Biochemist: The target is the bacterial putative septation protein SpoVG: MDVTEVRVFPVEEDRLKAYATLTFDHCFLVRDIKVIHGNKGLFVAMPSKKRKDGSYQDIAHPLNSETRRMIEQRVLDEYNRVLEEGPDVAGMAS

The starting antibody Fv is: VH: QVQLVQSGAEVKKPGASVKVSCKASGYTFIDYTIHWVRQAPGQGLEWMGYIFPLFDYVKYNEKFKGKATMTSDTSASTAYMELSSLRSDDTAVYYCARESELRRPLPEYWGQGTTVTVSS VL: DIVMTQSPSTLSASVGDRVTITCKASQSIKKRLAWYQQKPGKAPKLLISDASKLQSGVPSRFSGSGSGTEFTLTISSLQPDDFATYFCQQYFSLSITFGQGTKLEIK

Predicted starting complex, target first:
Amino acid sequence: MDVTEVRVFPVEEDRLKAYATLTFDHCFLVRDIKVIHGNKGLFVAMPSKKRKDGSYQDIAHPLNSETRRMIEQRVLDEYNRVLEEGPDVAGMAS
Amino acid sequence: QVQLVQSGAEVKKPGASVKVSCKASGYTFIDYTIHWVRQAPGQGLEWMGYIFPLFDYVKYNEKFKGKATMTSDTSASTAYMELSSLRSDDTAVYYCARESELRRPLPEYWGQGTTVTVSS
Amino acid sequence: DIVMTQSPSTLSASVGDRVTITCKASQSIKKRLAWYQQKPGKAPKLLISDASKLQSGVPSRFSGSGSGTEFTLTISSLQPDDFATYFCQQYFSLSITFGQGTKLEIK
Repeated sequence: MDVTEVRVFPVEEDRLKAYATLTFDHCFLVRDIKVIHGNKGLFVAMPSKKRKDGSYQDIAHPLNSETRRMIEQRVLDEYNRVLEEGPDVAGMAS
Repeated sequence: QVQLVQSGAEVKKPGASVKVSCKASGYTFIDYTIHWVRQAPGQGLEWMGYIFPLFDYVKYNEKFKGKATMTSDTSASTAYMELSSLRSDDTAVYYCARESELRRPLPEYWGQGTTVTVSS
Repeated sequence: DIVMTQSPSTLSASVGDRVTITCKASQSIKKRLAWYQQKPGKAPKLLISDASKLQSGVPSRFSGSGSGTEFTLTISSLQPDDFATYFCQQYFSLSITFGQGTKLEIK
């Protein structure tokens, strides 16, 4: 299962830096991924819903640390690319 | 073929409100931001803000906070801008425009414009 | 906000002339600069992106240059269809801004 597209959409907020989507194998889309400026730098939050006790539960997430690192790397790499706006950046995300 | 078709001209009295529509076709509506730009008679282009339908996110130019409200209806592929408490200096042509490419705030595809005239 | 300042505000020229319009940014915007043409009663038309990249269908007599804070739009041999108002626009920020416009008039 391959990540075939990463889309990152920056916003101008204090902690929320961007929204993102992931497409797997050209056929499965995960939305509402977020790039957040945490206390120790940027991290990638999975789509989640708020529980009745005020905590959050991911509704889509990696099942192992290796997959989580890969997703985070891909999203943060794309975030940094979008911020820097290189000469040919539009063609690299697909 | 990307196309944005805006609602027709409006004549309003001071204090009224108006809602301008911008119907999109030829692309996946939720994937791209729609910018709103106004042009007062004989004046330049002024950015009012954008809406990103995918995330239901709006960024306003501070000048227009409280004056403009931007929304969208994804089932109708339509963006809306409502202006409240109209004054004569709100008389202008209002454009919607879609960004050129994902992640670039570069308006490329423009609606035909909607003239809003505020007079007593 | 990033302020974009165009000069001149109005330019009178004849068919065949070479004209140059200047746009200055209040801070570096790298090459994140676009030029638009607008005719009366019409929406703006994107001519140039990334300071110098011509959009599809735009005549080669149009060219753009610059980087950082100073940018130019040049029309090498003015045609009747080129009499219009021209705007620069920065997109270095997500809060975009336009220059005040340059009206190009027939002499």

Structural biologist: Every structure and outcome here is a computed prediction, with no binding measurements behind it.

Biochemist: Numbering each chain sequentially, the first design changes VL Lys30 to Arg and VL Ser95 to Ile. Claim: it is a better predicted binder than the start. Agree or disagree?

Structural biologist: The start has no reliable placement on the target, so these CDR-L1 and CDR-L3 residues have no contacts to assign. I disagree; predicted binding is worse. The variant cannot be placed either, and the start remains the parent sequence.

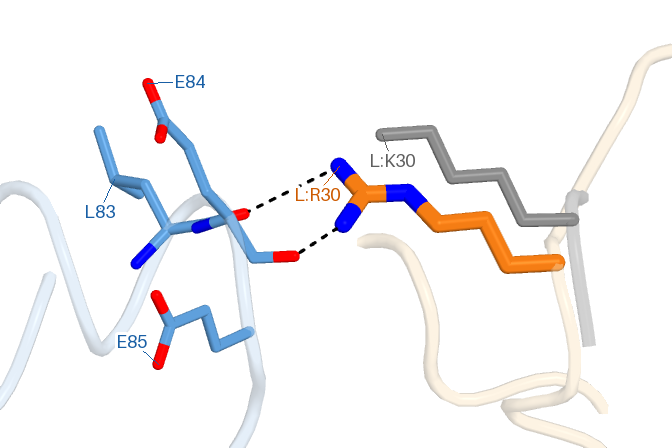
VL Lys30 to Arg is shown with the old side chain gray, the new one orange, and target Leu83, Glu84 and Glu85 blue. The close-ups each come from a single predicted structure, whose polar contacts are dashed; a bond that most other predictions lack is treated as absent in the text.

Biochemist: What do VH Leu54 to Phe and VH Arg104 to His do to predicted affinity?

Structural biologist: They lie in CDR-H2 and CDR-H3, with no dependable contacts in the parent sequence. Together they reduce predicted affinity. The binding geometry stays uncertain, so I cannot say why.

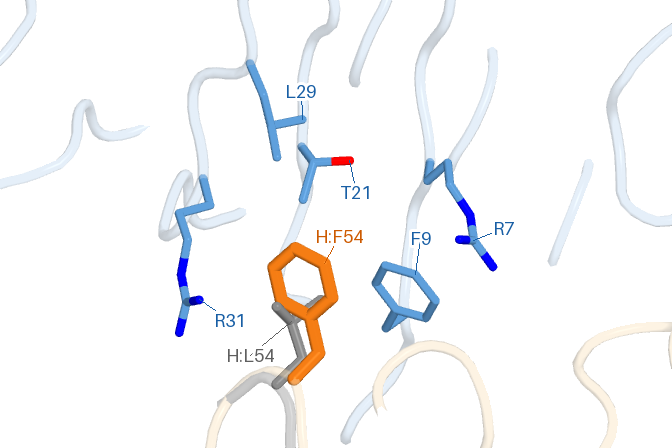
VH Leu54 to Phe is shown with target Phe9, Thr21 and Arg31.

Biochemist: Characterise the effect of VH Ile30 to Asn with VH Tyr57 to Trp.

Structural biologist: What the old CDR-H1 and CDR-H2 residues touch is unresolved. The effect is unfavourable: modelled binding suffers. One mutation adds polarity and the other ring bulk, but no convincing complex emerges.

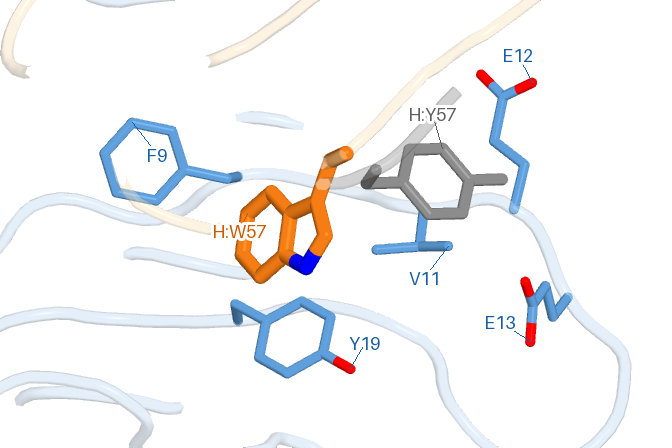
VH Tyr57 to Trp is shown with target Val11, Glu13 and Tyr19.

Biochemist: Is VH Leu54 to Phe an upgrade when paired with VH Arg103 to Leu?

Structural biologist: Neither original residue has identifiable partners. No, it's a predicted downgrade, still without a settled orientation. Both designs containing VH Phe54 fare worse, though neither isolates it.

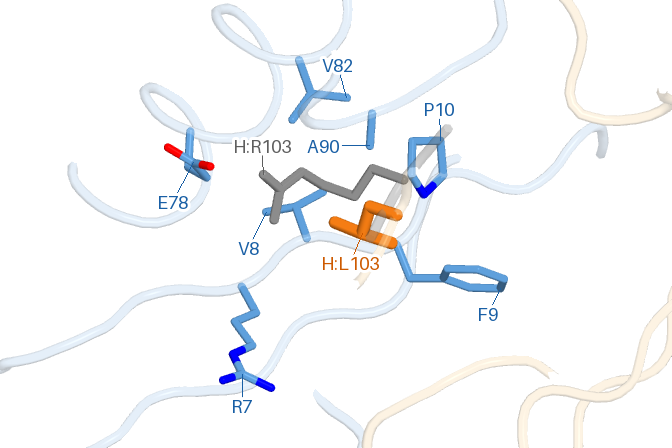
VH Arg103 to Leu is shown with target Arg7, Val8, Phe9 and Pro10.

Biochemist: Claim: VL Ser93 to Tyr with VL Ser95 to Asn is predicted to beat the parent sequence. Agree or disagree?

Structural biologist: The contacts of these CDR-L3 serines are unknown. I disagree; it is expected to bind worse. Both side chains grow, but the complex is too uncertain to tell whether crowding matters.

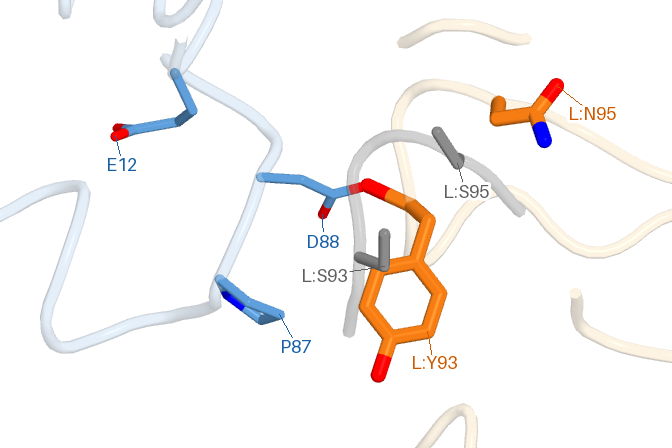
VL Ser93 to Tyr and VL Ser95 to Asn are shown with target Glu12, Pro87 and Asp88.

Biochemist: What does VH Tyr57 to Met alone do to modelled affinity?

Structural biologist: The tyrosine's partners are undefined in this parent sequence. The mutation reduces computed affinity. Losing the ring or its hydroxyl may matter, but there are no trustworthy contacts to confirm that.

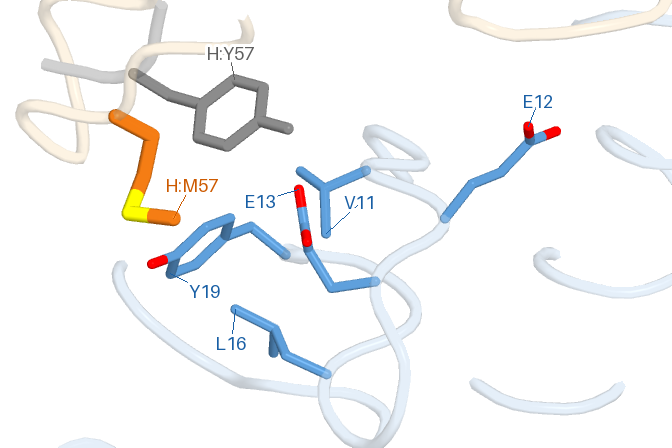
VH Tyr57 to Met is shown with target Val11, Glu13 and Tyr19.

Biochemist: Characterise the effect of VH Pro105 to Met.

Structural biologist: This CDR-H3 proline has no assignable contacts. The effect is favourable: predicted binding improves. The Fv now takes a credible position, with a backbone hydrogen bond between VH Met105 and target Asp88. Proline restricts the backbone and lacks an amide hydrogen, so its removal may count for more than the methionine side chain. This becomes the parent sequence.

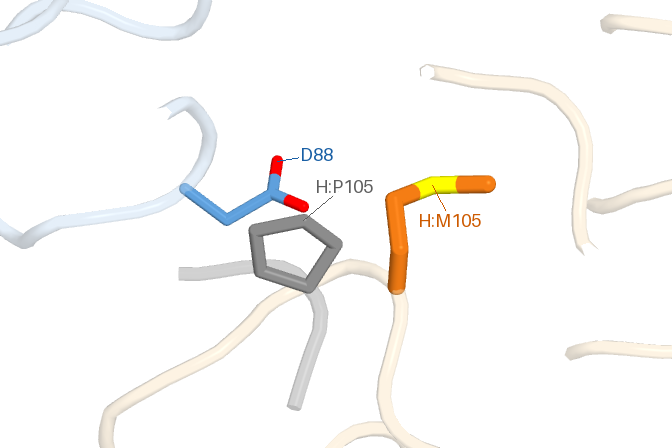
VH Pro105 to Met is shown with target Asp88.

Biochemist: Is VH Phe55 to Leu with VL Phe92 to Met an upgrade?

Structural biologist: VH Phe55, in CDR-H2, rests against target Phe9, Tyr19 and Asp32, while VL Phe92 grazes target Pro87. No, it's a predicted downgrade. VH Leu55 keeps the aromatic partners but loses target Asp32, and VL Met92 makes no lasting contact. The backbone hydrogen bond between VH Arg104 and target Asp88 also goes. Leucine probably covers this surface less fully, though either mutation could be responsible.

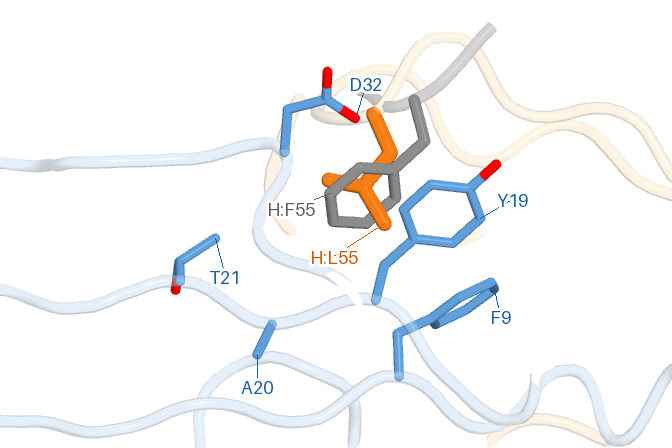
VH Phe55 to Leu is shown with target Phe9, Tyr19 and Asp32.

Biochemist: Claim: VH Met105 to Lys with VL Leu94 to Asp makes a better predicted binder. Agree or disagree?

Structural biologist: VH Met105 has that backbone bond to target Asp88, and VL Leu94, in CDR-L3, nestles against target Pro10, Val11, Glu12 and Pro87. I disagree; predicted binding is far worse, and the Fv loses its defined position. Aspartate is plausibly a poor match for a largely nonpolar patch beside a glutamate, but the lysine may contribute too.

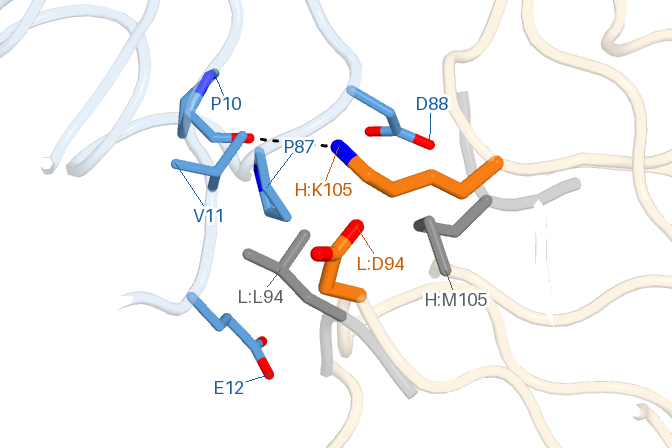
VL Leu94 to Asp and VH Met105 to Lys are shown with target Pro10, Val11, Glu12, Pro87 and Asp88.

Biochemist: What does VH Phe55 to Val alone do to predicted affinity?

Structural biologist: The phenylalanine covers target Phe9, Tyr19 and Asp32. The mutation reduces modelled affinity. Valine reaches only target Tyr19. VH Asp31 gains a backbone hydrogen bond to target Arg7, but VH Arg104 loses its bond to target Asp88. As with leucine, a smaller aliphatic group seems unable to span the patch.

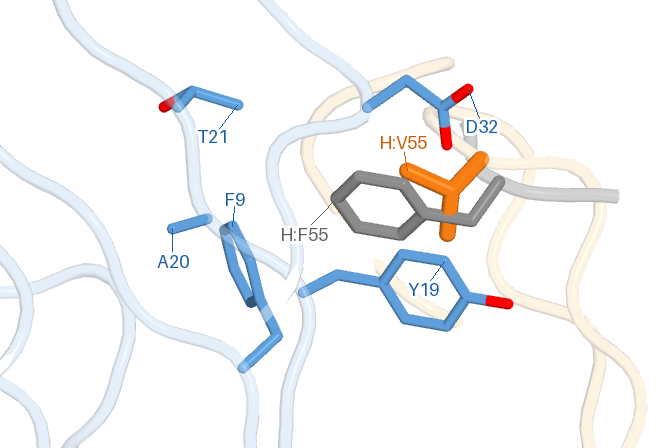
VH Phe55 to Val is shown with target Phe9, Tyr19 and Asp32.

Biochemist: Characterise the effect of VH Ile30 to Glu with VH Arg104 to Glu.

Structural biologist: VH Ile30 brushes target Arg31. VH Arg104 lies against target Phe9 and Asp88, with a backbone bond to the latter, and sits near the like charge of target Arg7. The effect is very unfavourable: predicted binding falls sharply, and no reliable complex remains. Although glutamates might complement the target's arginines, repulsion from its Asp88 or lost packing on its Phe9 could outweigh that.

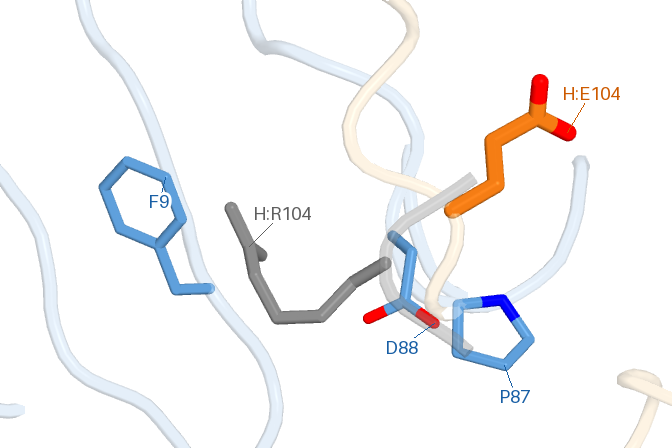
VH Arg104 to Glu is shown with target Phe9, Pro87 and Asp88, with the variant overlaid on the earlier design's pose.

Biochemist: Is VH Phe52 to Met with VL Ser93 to Thr an upgrade?

Structural biologist: VH Phe52, in CDR-H2, leans on target Phe9, and VL Ser93 has no persistent partner. Yes, it's a predicted upgrade. VH Met52 lightly touches target Phe9, Val11 and Tyr19, and VL Thr93 skims target Glu12 and Pro87. The Fv shifts, and VH Lys59 gains a salt bridge with target Glu12. A flexible methionine may permit that shift, though neither mutation is tested alone. Both enter the parent sequence.

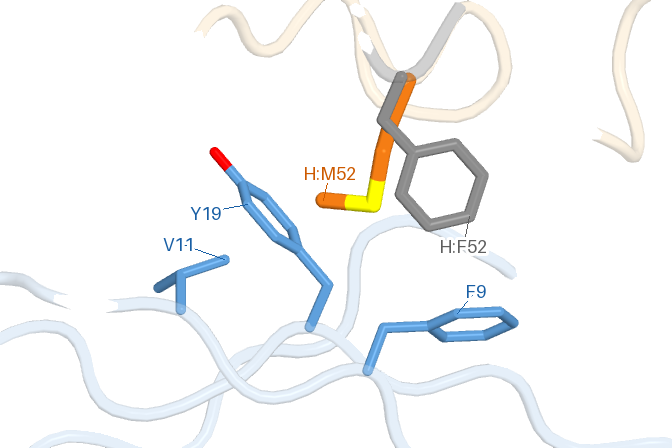
VH Phe52 to Met is shown with target Phe9, Val11 and Tyr19.

Biochemist: Claim: VH Tyr57 to His with VH Leu106 to Glu is predicted to bind better. Agree or disagree?

Structural biologist: VH Tyr57 lies across target Val11, Glu13 and Tyr19 and hydrogen bonds to that glutamate, while VH Leu106 has no steady contact. I disagree; predicted binding is worse. VH His57 keeps those partners and adds a hydrogen bond to target Tyr19. As the Fv shifts, VH Met52 settles against target Phe9, and VH Arg103 presses against the similarly charged target Arg7. VH Lys59 loses its salt bridge, and VH Arg104 its hydrogen bond to the backbone of target Pro10. Those costs probably exceed the local gains.

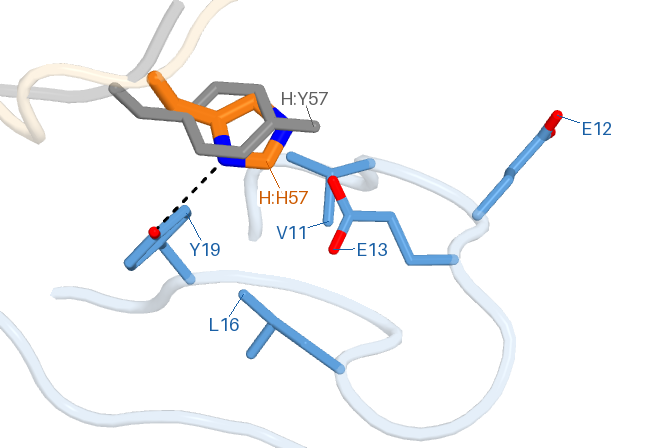
VH Tyr57 to His is shown with target Val11, Glu12, Glu13 and Tyr19.

Biochemist: What do VH Leu54 to Met and VH Val58 to Ile do to computed affinity?

Structural biologist: VH Leu54 rests on target Arg31, and VH Val58 has no regular partner. The pair raises predicted affinity. VH Met54 meets the same arginine and VH Ile58 still makes no steady contact, so the contacts don't explain the gain. Both join the parent sequence.

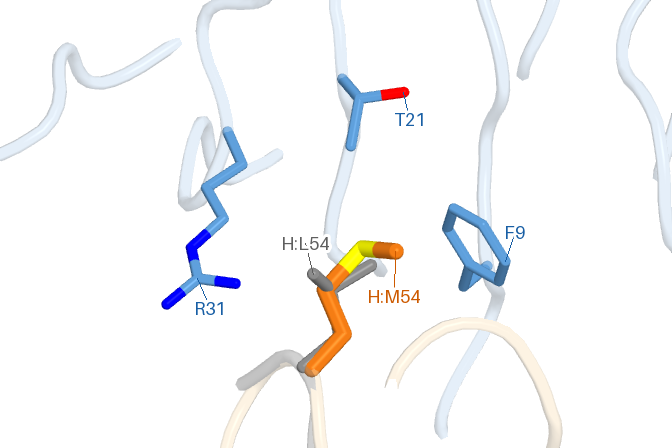
VH Leu54 to Met is shown with target Phe9, Thr21 and Arg31.

Biochemist: Characterise the effect of VH Tyr57 to Met with VL Leu94 to Lys.

Structural biologist: The tyrosine engages target Val11, Glu13 and Tyr19, and the leucine target Pro10, Val11, Glu12 and Pro87. The effect is strongly unfavourable: modelled binding suffers badly, and no dependable placement remains. Removing a hydrogen-bonding ring while charging a nonpolar contact probably weakens two anchors at once.

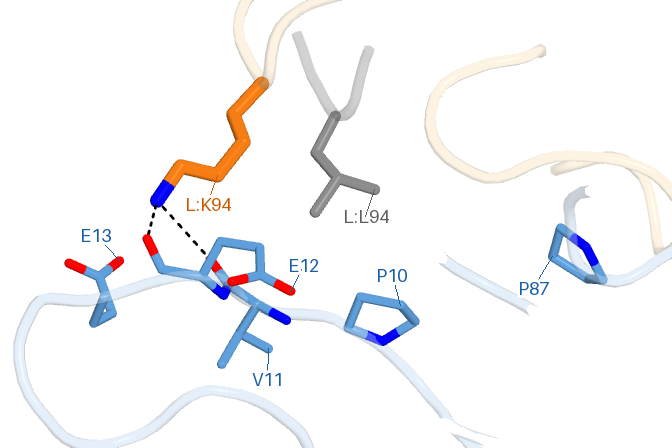
VL Leu94 to Lys is shown with target Pro10, Val11, Glu12 and Pro87.

Biochemist: Is VH Tyr57 to Trp by itself an upgrade?

Structural biologist: The tyrosine has the same packing and its hydrogen bond to target Glu13. No, it's a large predicted downgrade, and the Fv can no longer be positioned with confidence. Aromatic character alone seems insufficient, since tryptophan is bulkier and lacks the hydroxyl.

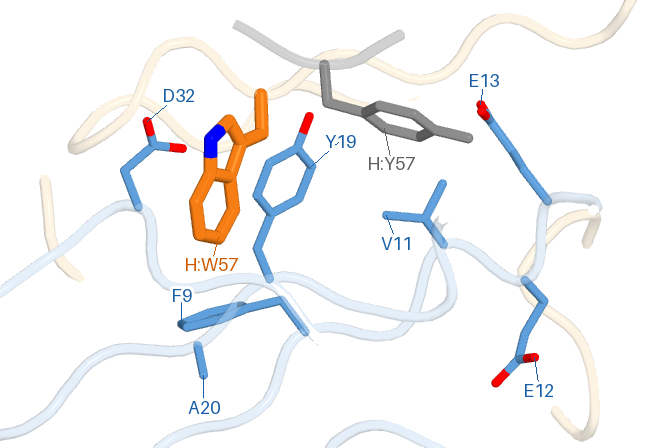
VH Tyr57 to Trp is shown with target Val11, Glu13 and Tyr19.

Biochemist: Claim: VH Tyr57 to Val with VH Ser100 to Asn is expected to improve on the parent sequence. Agree or disagree?

Structural biologist: VH Tyr57 again spans target Val11, Glu13 and Tyr19, while VH Ser100, in CDR-H3, has no stable contact. I disagree; predicted binding is far worse. VH Val57 retains only target Tyr19, and VH Asn100 gains no partner. VH Phe55 loses target Thr21, VH Arg104 loses target Phe9, and the VH Lys59 salt bridge breaks. Valine is probably too short to support this arrangement, though its effect is not isolated.

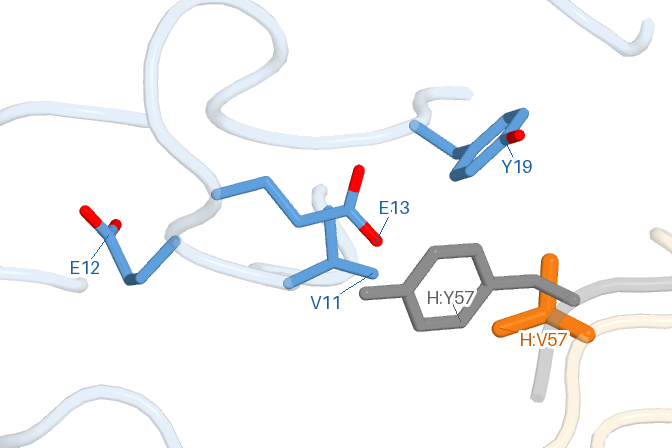
VH Tyr57 to Val is shown with target Val11, Glu12, Glu13 and Tyr19.

Biochemist: Which design is best overall?

Structural biologist: The one carrying VH Met52, Met54, Ile58 and Met105 with VL Thr93. It is predicted to bind far better than the start, with moderate confidence in its interface: VH: QVQLVQSGAEVKKPGASVKVSCKASGYTFIDYTIHWVRQAPGQGLEWMGYIMPMFDYIKYNEKFKGKATMTSDTSASTAYMELSSLRSDDTAVYYCARESELRRMLPEYWGQGTTVTVSS VL: DIVMTQSPSTLSASVGDRVTITCKASQSIKKRLAWYQQKPGKAPKLLISDASKLQSGVPSRFSGSGSGTEFTLTISSLQPDDFATYFCQQYFTLSITFGQGTKLEIK

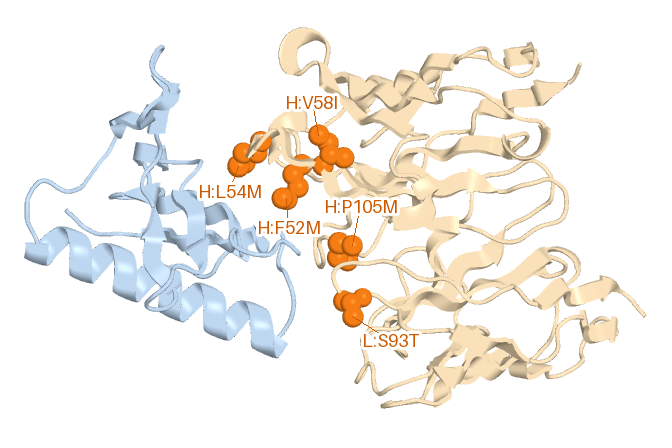
The final complex shows the target pale blue, the binder pale orange, and side chains that differ from the start as orange spheres.

Biochemist: What does this target want from a binder?

Structural biologist: The predictions favour rings against its strand residues Phe9 and Tyr19: phenylalanine at VH 55, which also reaches target Thr21 and Asp32, and tyrosine at VH 57, which hydrogen bonds to target Glu13. They also favour nonpolar VL Leu94 against target Pro10, Val11, Glu12 and Pro87.

Around these, VH Lys59 pairs with target Glu12, VH Met54 rests on target Arg31, VH Arg104 meets target Phe9 and the Pro10 backbone, and VL Arg32 hydrogen bonds to the backbone of target Glu85. Methionine is preferred to proline at VH 105.

The predictions disfavour smaller aliphatic residues at VH 55 and every replacement tried at VH 57. On the evidence of paired mutations only, they also disfavour either charge at VL 94 and an acidic residue at VH 104.